# Antibody Fv designs against a Bacillota DUF6504 domain-containing protein

Target sequence: MMFEEIKEPVTVVAVFSRSKVAPRLFTWRQRNYSISRVTASWSDYEGEARRLFFSVVTDGANLYELCFHTRSLQWNLLRIYHD

Starting Fv, numbered sequentially along each chain: VH: EVQLVESGGGLIQPGGSLRLSCAASGLRFSYYNLSWVRQAPGKGLEWVSVIRVSGETDYADSVKGRFTISRDNSKNTLYLQMNSLRAEDTAVYYCARLGSHLESWGQGTLVTVSS VL: DIQMTQSPSSLSASVGDRVTITCQASQDIEDDLNWYQQKPGKAPKLLIYDADSLKTGVPSRFSGSGSGTDFTFTISSLQPEDIATYYCQQGLIPPYTFGQGTRLEIK

Predicted complex (target, then binder):
């Protein structure tokens, strides 16, 4: 699989319901990406801080990997996986 | 529809090696994290391993250092290389895709480790 | 590792009965709790994810509740086709451990 490592801050519109976070849209380099499907979500710990990961599909074939840092409340786009 | 089919199971002696395969149709493996789960005869389910879209892997402690999960997205296939097999590894091995939970389970392939 | 303890280990009930199975996590897993059904000789099938979310296509007689460490799975009116073993599983962090299972039979 070909991927592009990005590791950049992004703005995310997300729904917070109870303890769950569901990203709906992200803005990267002034372009909006509507999330049509979350294909996977998982978490890990960086020290004591929990990170939430989401693999998402938009209107194209690319897969975007987003990360939410629960302590800083920051979102990053980590990788783009190209078809 | 989505189908996952495991293969490569069989009878092997303790200390031996075996490679399991999981082939998929109706599902693009490149989009998903993938897992192996096993079930010893008459026993409960035990999560074994995950490989993420990124290539990051993780394992249950009982198999760390002996099992290696891998994938070939061009062949839409998941693998489990099992080395230094023990009698305790005797189980039906299932592959599944991992979203926030396990879905699209295959039918399983039996691995029997016995002298 | 997060340990998952199910109760009861086995259970027998009549068609139409309300069935309840519990699952307890050894530490707070928020609502990252999944329920699977496994019939003899078959692979497990997801019924409920995130503690209370019913998977599409699963009959509404199945439900789940709970958060933190204590979770409950309920069949509101038992049907003959519900004979199976049921497993809970935490999805918070690896290893993604399962409960030991609850075998359900019809009287």
């Amino acid at each position: 699989m070909m991927f592009e490592e990005i590791k950049e801050p992004v703005t995310v519109v997300a729904v917070f319901s109870r303890s769950k976070v569901a990203p709906r849209l992200f803005t990267w380099r002034q372009r909006n990406y509507s999330i049509s499907r979350v294909t996977a979500s998982w978490s890990d710990y960086e020290g004591e801080a929990r990170r939430l990961f989401f693999s998402v599909v938009t209107d194209g074939a690319n897969l975007y990997e987003l990360c939410f840092h629960t302590r800083s409340l920051q979102w990053n786009l980590l990788r783009i996986y190209h078809d | 529809e989505v189908q996952l089919v495991e293969s490569g199971g069989g009878l092997i002696q303790p200390g031996g090696s075996l490679r399991l395969s999981c082939a998929a149709s109706g599902l693009r493996f490149s989009y998903y994290n993938l897992s192996w789960v096993r079930q010893a005869p008459g026993k409960g389910l035990e999560w074994v391993s995950v490989i993420r879209v990124s290539g990051e892997t993780d394992y249950a402690d009982s198999v760390k250092g002996r099992f290696t999960i891998s994938r070939d997205n061009s062949k839409n296939t998941l693998y489990l290389q099992m080395n230094s097999l023990r009698a305790e590894d005797t189980a039906v091995y299932y592959c599944a895709r991992l979203g926030s939970h396990l879905e699209s389970w295959g039918q399983g392939t039996l691995v029997t480790v016995s002298s | 590792d997060i340990q998952m303890t199910q109760s009861p280990s086995s259970l027998s009930a009549s068609v139409g009965d309300r069935v309840t199975i519990t699952c307890q996590a050894s530490q707070d897993i928020e609502d990252d709790l999944n329920w699977y059904q496994q019939k003899p000789g078959k692979a497990p099938k997801l019924l409920i994810y995130d503690a209370d979310s019913l998977k599409t296509g699963v009959p509404s007689r199945f439900s789940g509740s709970g958060s933190g460490t204590d979770f409950t799975f309920t069949i509101s009116s038992l049907q003959p086709e519900d004979i199976a073993t049921y497993y809970c599983q935490q999805g918070l962090i690896p290893p993604y451990t399962f409960g030991q299972g609850t075998r359900l039979e019809i009287k």

The complexes described here are computer models, and the binding outcomes are predictions drawn from them rather than measurements.

## VH Y32D

The VH Y32D swap sends predicted affinity far below that of the starting design. In CDR-H1, the tyrosine rests against target T39. With aspartate there, the model finds no reliable placement for the antibody. A short, charged side chain probably cannot replace the ring's broad contact with this target strand. The starting design stays.

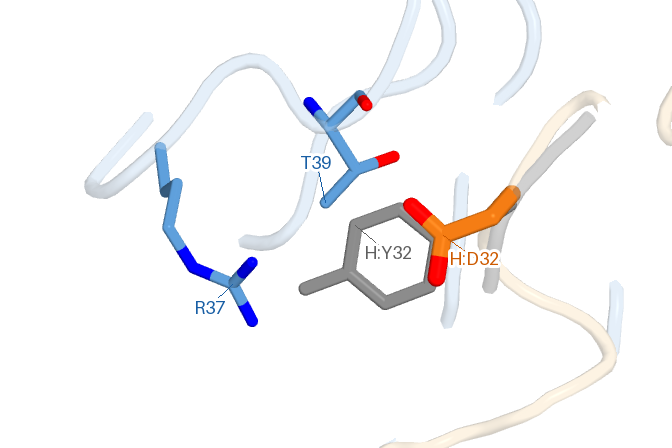
VH Y32D is shown with target R37 and T39, with the old side chain in gray, the new one in orange and target residues in blue. Throughout, dashed lines are the polar contacts of just the one model drawn; the text follows the consensus of the predictions, so the two can differ.

## VH Y31V

For the binder carrying VH Y31V, predicted association is less favorable than for the starting design. This CDR-H1 tyrosine lies against target T39, V57 and L63, makes a backbone hydrogen bond with T39, and hydrogen-bonds to the backbone of target A61. The valine design has no dependable pose, so its contacts cannot be compared. Valine may be too short to cover this largely nonpolar patch, and the swap is dropped.

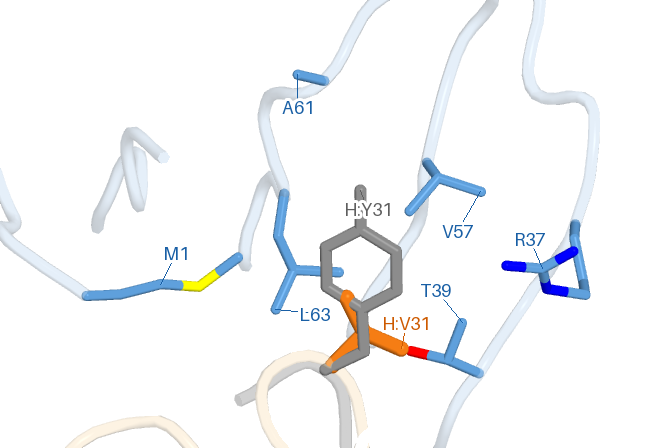
VH Y31V is shown with target M1, R37, T39, V57, A61 and L63.

## VH D58H

Compared with the starting design, the binder carrying VH D58H shows a large gain in predicted affinity. Neither aspartate nor histidine at this CDR-H2 position makes lasting contact with the target, so the contacts do not explain the gain. Removing a negative charge could affect the loop or its surroundings, but that is conjecture. This becomes the best design so far.

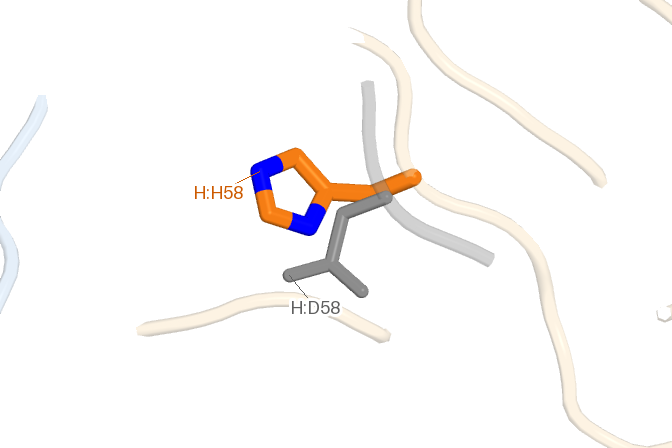
VH D58H is shown, with no target residue near enough to draw.

## VH V53I/G99T/L102F

Adding VH V53I/G99T/L102F to the best design so far improves its predicted grip on the target. In CDR-H2, isoleucine meets target L63 and Y81 as valine does, and its extra carbon may fill that hydrophobic site better. In CDR-H3, threonine keeps the glycine's backbone-to-backbone hydrogen bond with target S41 and may stiffen the loop. VH position 102 has no persistent target contact as either leucine or phenylalanine. No swap can be credited alone, and all three are carried forward.

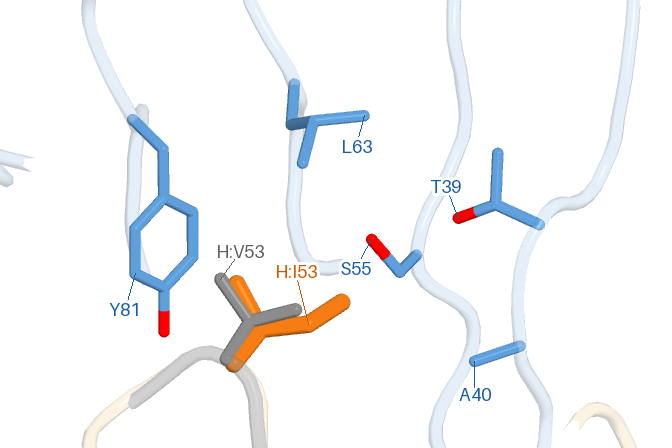
VH V53I is shown with target T39, A40, S55, L63 and Y81.

## VH N33I and VL E30Q

Introducing VH N33I and VL E30Q is predicted to lower binding. The CDR-H1 isoleucine keeps the asparagine's contact with target W42 and also reaches target A40. In CDR-L1, glutamine touches target S19 but reduces the glutamate's salt bridge with target R50 to a hydrogen bond.

Elsewhere, VL D50 gains a backbone hydrogen bond with target R18, while VH Y31 loses its backbone bond and packing with target T39 and VH Y32 loses a hydrogen bond to target R37. Either the lost charge pair or the disturbed CDR-H1 could be responsible. Neither swap is kept.

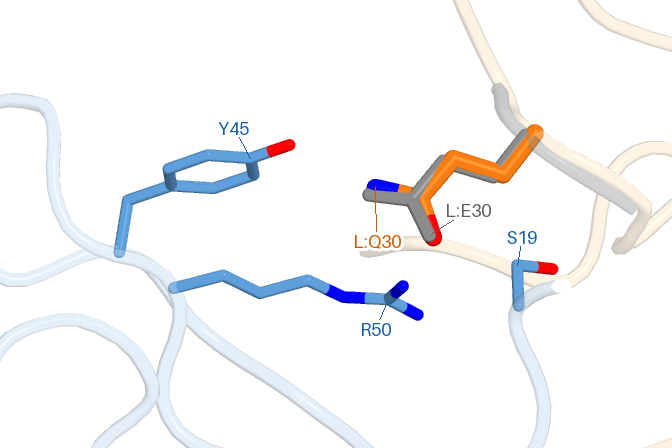
VL E30Q is shown with target S19, Y45 and R50.

## VL I93V

With VL I93V in place, the binder is expected to bind about as before. Both side chains at this CDR-L3 position lean against target Y45, although neighboring VL L92 loses its own contact with that ring. The smaller branched side chain appears sufficient but offers no advantage, so isoleucine stays.

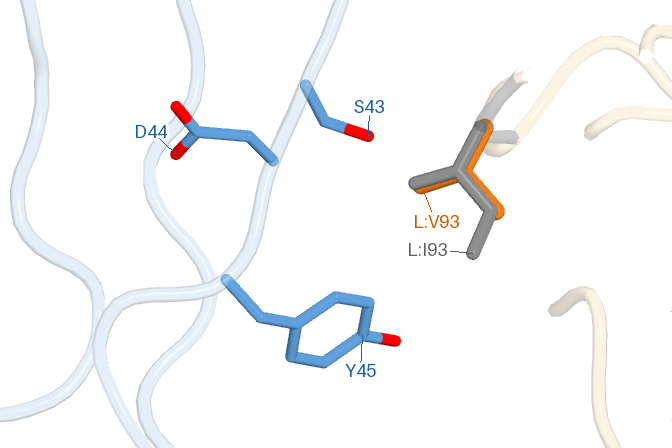
VL I93V is shown with target S43, D44 and Y45.

## VH Y31I

The VH Y31I swap leaves predicted affinity roughly flat. Isoleucine retains the backbone hydrogen bond with target T39 and the packing against T39 and L63, but gives up target V57 and A61. VL L92 also loses contact with target R50. The tyrosine's longer reach therefore seems dispensable. Isoleucine may cover T39 and L63 better than valine could, though valine was tried in an earlier background. Tyrosine is retained.

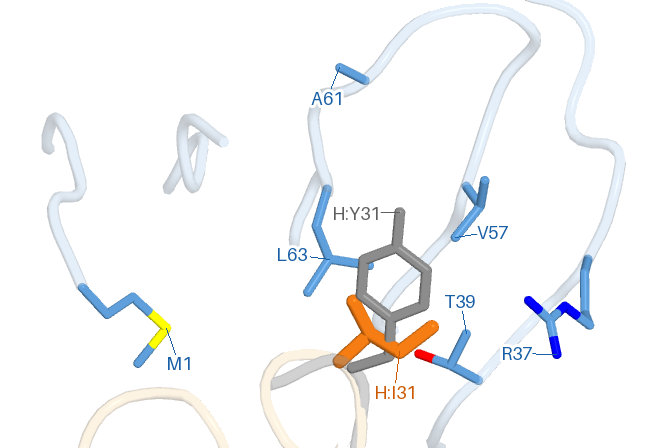
VH Y31I is shown with target M1, R37, T39, V57, A61 and L63.

## VH N33F and VL D50G/I93H

For the binder carrying VH N33F and VL D50G/I93H, predicted association is less favorable than for the best design so far. Phenylalanine touches target A40 as well as W42. In CDR-L2, glycine replaces the aspartate's packing and salt bridge with target K20 by a backbone hydrogen bond. The CDR-L3 histidine no longer holds target Y45.

VH S54 also loses its backbone bond with target Y81, and VL L92 loses both its backbone bond with target S43 and its contact with Y45. These scattered losses plausibly outweigh the added ring, but the blame cannot be divided. The set is dropped.

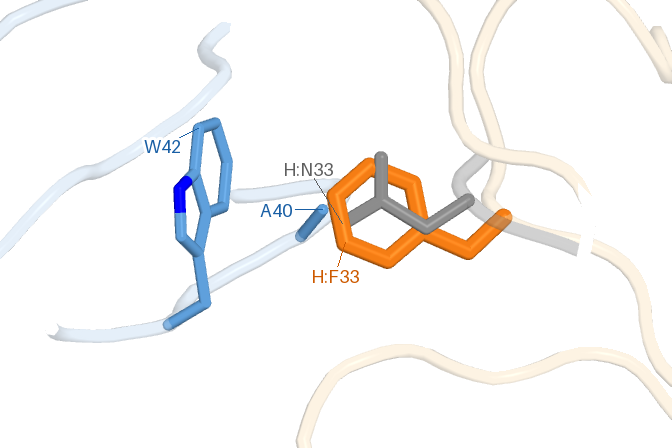
VH N33F is shown with target A40 and W42.

## VH L98V and VL D31E

Compared with the best design so far, the binder carrying VH L98V and VL D31E shows a gain in predicted affinity. In CDR-H3, leucine only grazes target A40, and valine grazes T39 and A40. In CDR-L1, glutamate preserves the aspartate's charge and its hydrogen bond to target S19. VL E30 gains contact with S19, while VL L92 loses contact with target Y45. A better fit around the target's S19 loop is possible, but these small shifts do not clearly explain the gain. Both swaps are carried forward.

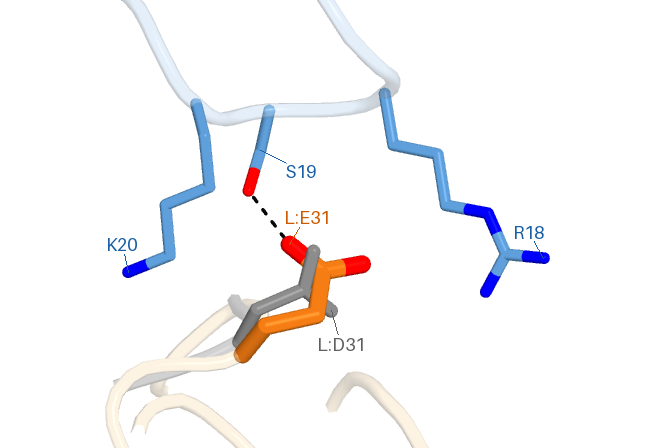
VL D31E is shown with target R18, S19 and K20.

## VH Y31T/T99N

Adding VH Y31T/T99N greatly loosens the predicted grip on the target. Threonine at VH 31 keeps the backbone bond with target T39 and still touches T39 and L63, but loses target M1, V57 and A61. Asparagine at VH 99 touches target A40 and hydrogen-bonds to target S41, including its backbone, while the backbone-to-backbone bond with S41 passes to VH S100.

A small polar residue may suit the patch under VH 31 poorly, and the shifted bond suggests that CDR-H3 sits differently along the target strand. Either could contribute, and both swaps are dropped.

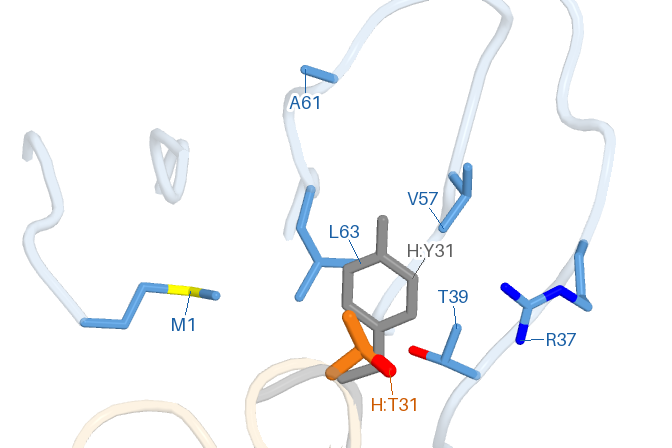
VH Y31T is shown with target M1, R37, T39, V57, A61 and L63.

## VH T99H and VL E30N

Introducing VH T99H and VL E30N is predicted to weaken binding. Histidine keeps the backbone pairing with target S41, adds a hydrogen bond to the backbone of target V38, and lies along V38, T39 and A40. The VL asparagine, however, loses the glutamate's contacts with target S19 and its salt bridge with target R50, which it now only brushes. VL L92 also loses R50.

Both designs that neutralize VL E30 fare worse, which suggests that its charge matters, although each includes another swap. The best design so far is unchanged.

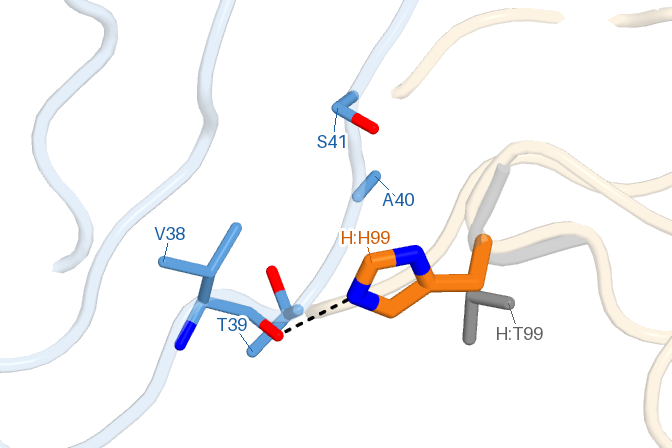
VH T99H is shown with target V38, T39, A40 and S41.

## VH Y31H and VL S53T/I93V

With VH Y31H and VL S53T/I93V in place, the binder is expected to bind about as before. Histidine keeps the backbone bond with target T39 and the packing against T39 and L63, without the tyrosine's contacts to target M1, V57 and A61. VL position 53 in CDR-L2 has no stable target contact with either residue, and VL V93 still meets target Y45.

Threonine at VH 31 keeps the same contacts as histidine and isoleucine, so those contacts alone do not account for the differing outcomes. Side-chain bulk or the accompanying VH T99N may matter. None of these swaps is kept.

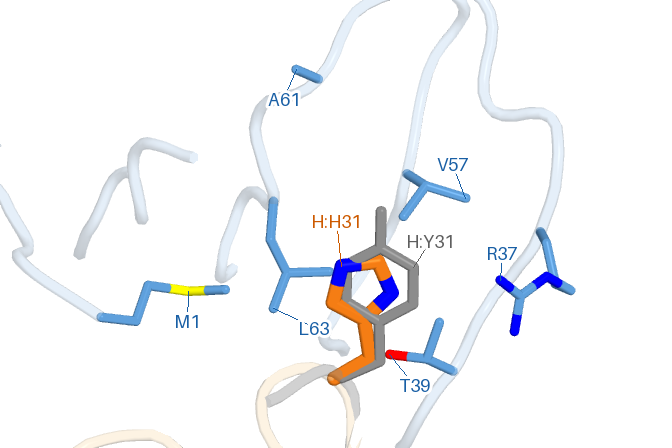
VH Y31H is shown with target M1, R37, T39, V57, A61 and L63.

## VH R52K/I53N

The VH R52K/I53N swaps bring predicted affinity down. In CDR-H2, lysine lies against target W42 as arginine does, while asparagine keeps target Y81 but loses L63. VH N33 also loses W42, and VH Y31 gains contact with target A61. A polar amide probably suits the L63 site less well than isoleucine, and lysine lacks the flat guanidinium group that can stack on tryptophan. The effects are not separated, and the pair is dropped.

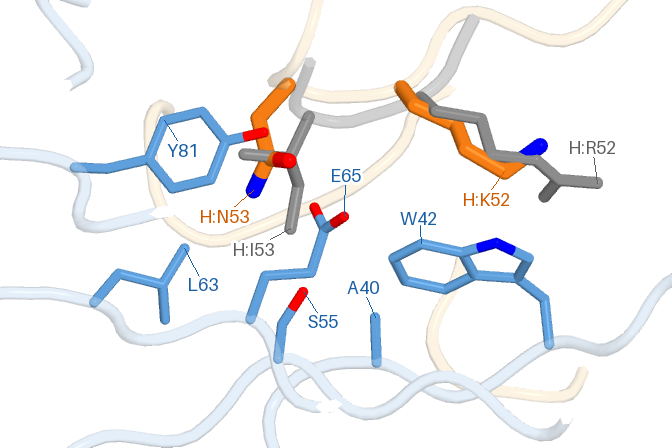
VH I53N and R52K are shown with target A40, W42, S55, L63, E65 and Y81.

## VL I93V

For the binder carrying VL I93V, now alongside VH V98 and VL E31, predicted association is on par with the best design so far. Valine again preserves the contact with target Y45, suggesting that either branched hydrophobic residue serves here. Isoleucine stays.

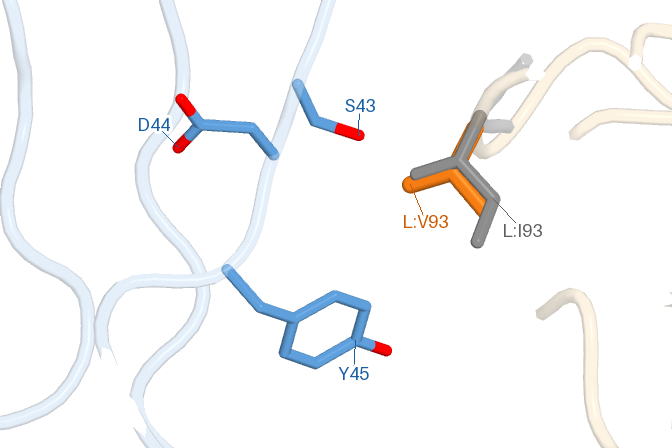
VL I93V is shown with target S43, D44 and Y45.

## VH S54D and VL D50K/L92T

Compared with the best design so far, the binder carrying VH S54D and VL D50K/L92T shows a loss of predicted affinity. In CDR-H2, serine touches target R79 and makes a backbone bond with target Y81. Aspartate forms a salt bridge with R79, but loses the Y81 bond and sits near the like charge of target E65.

VL K50 touches target K20 and makes a backbone bond with it, but the salt bridge is gone. VL T92 keeps the backbone bond with target S43 and loses the leucine's contact with target R50. The salt bridges also rearrange: VL E31 gains target R18, VL D52 gains K20, and VL D32 loses K20. Like charges on both fronts may offset the new pairings. The set is dropped.

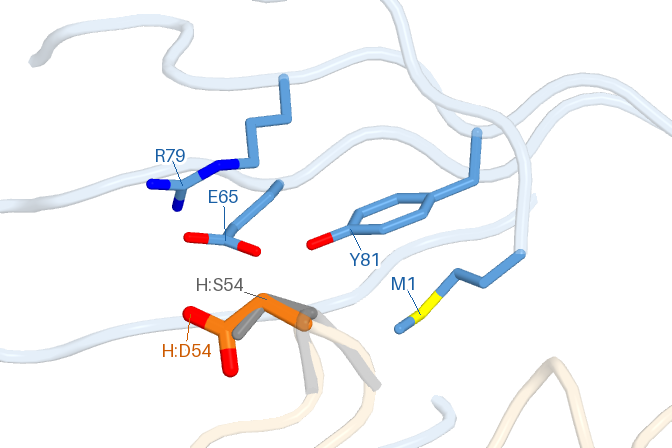
VH S54D is shown with target M1, E65, R79 and Y81.

## VL S53T

Adding VL S53T alone leaves the predicted grip essentially unchanged. Neither serine nor threonine engages the target consistently, so the extra methyl group probably has little to act on. Serine stays.

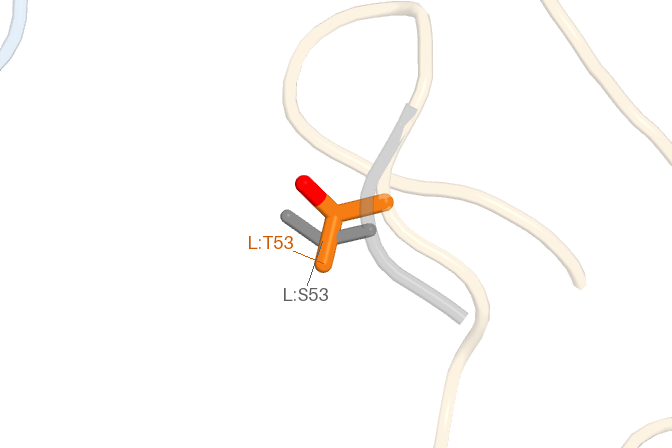
VL S53T is shown, with no target residue near enough to draw.

## The resulting design

The best design overall carries VH V53I/D58H/L98V/G99T/L102F and VL D31E. It is predicted to bind far better than the starting Fv, with a confidently modeled interface.

Final sequence: VH: EVQLVESGGGLIQPGGSLRLSCAASGLRFSYYNLSWVRQAPGKGLEWVSVIRISGETHYADSVKGRFTISRDNSKNTLYLQMNSLRAEDTAVYYCARVTSHFESWGQGTLVTVSS VL: DIQMTQSPSSLSASVGDRVTITCQASQDIEEDLNWYQQKPGKAPKLLIYDADSLKTGVPSRFSGSGSGTDFTFTISSLQPEDIATYYCQQGLIPPYTFGQGTRLEIK

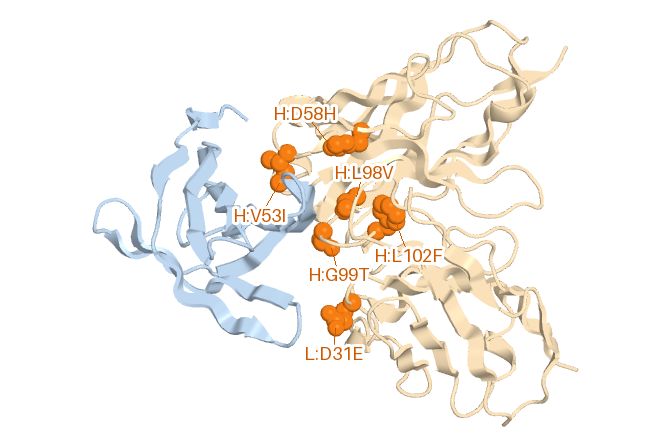
The whole final complex is shown with the target in pale blue, the binder in pale orange and the side chains that differ from the start as orange spheres.

## What this target favors

On VH, the predictions favor substantial side chains over the target's strands. VH Y32 covers target T39 and hydrogen-bonds to R37, and aspartate there is strongly disfavored. VH 31 covers target T39 and L63 and accepts tyrosine, isoleucine or histidine, while designs with valine or threonine fare worse. The favored arrangement also has hydrophobic VH I53 against target L63 and Y81, VH N33 and R52 at target W42, and backbone bonds from VH S54 to target Y81 and VH T99 to target S41. VH R28 pairs with target D83. VH H58 is strongly favored over aspartate despite having no lasting target contact.

On VL, the predictions favor acidic residues at 30, 31, 32, 50 and 52, facing target R18, S19, K20 and R50. VL L92 makes a backbone bond with target S43 and rests against R50, and either isoleucine or valine at VL 93 suits target Y45.

The predictions argue against removing or reversing the charge at VL 30 or 50, making VH 53 polar, or placing an acid at VH 54 near target E65. Designs with larger hydrophobic residues at VH 33, or asparagine or histidine at VH 99, also fare worse despite making new contacts. These cautions all come from combined swaps, so they are less certain than the results for single ones.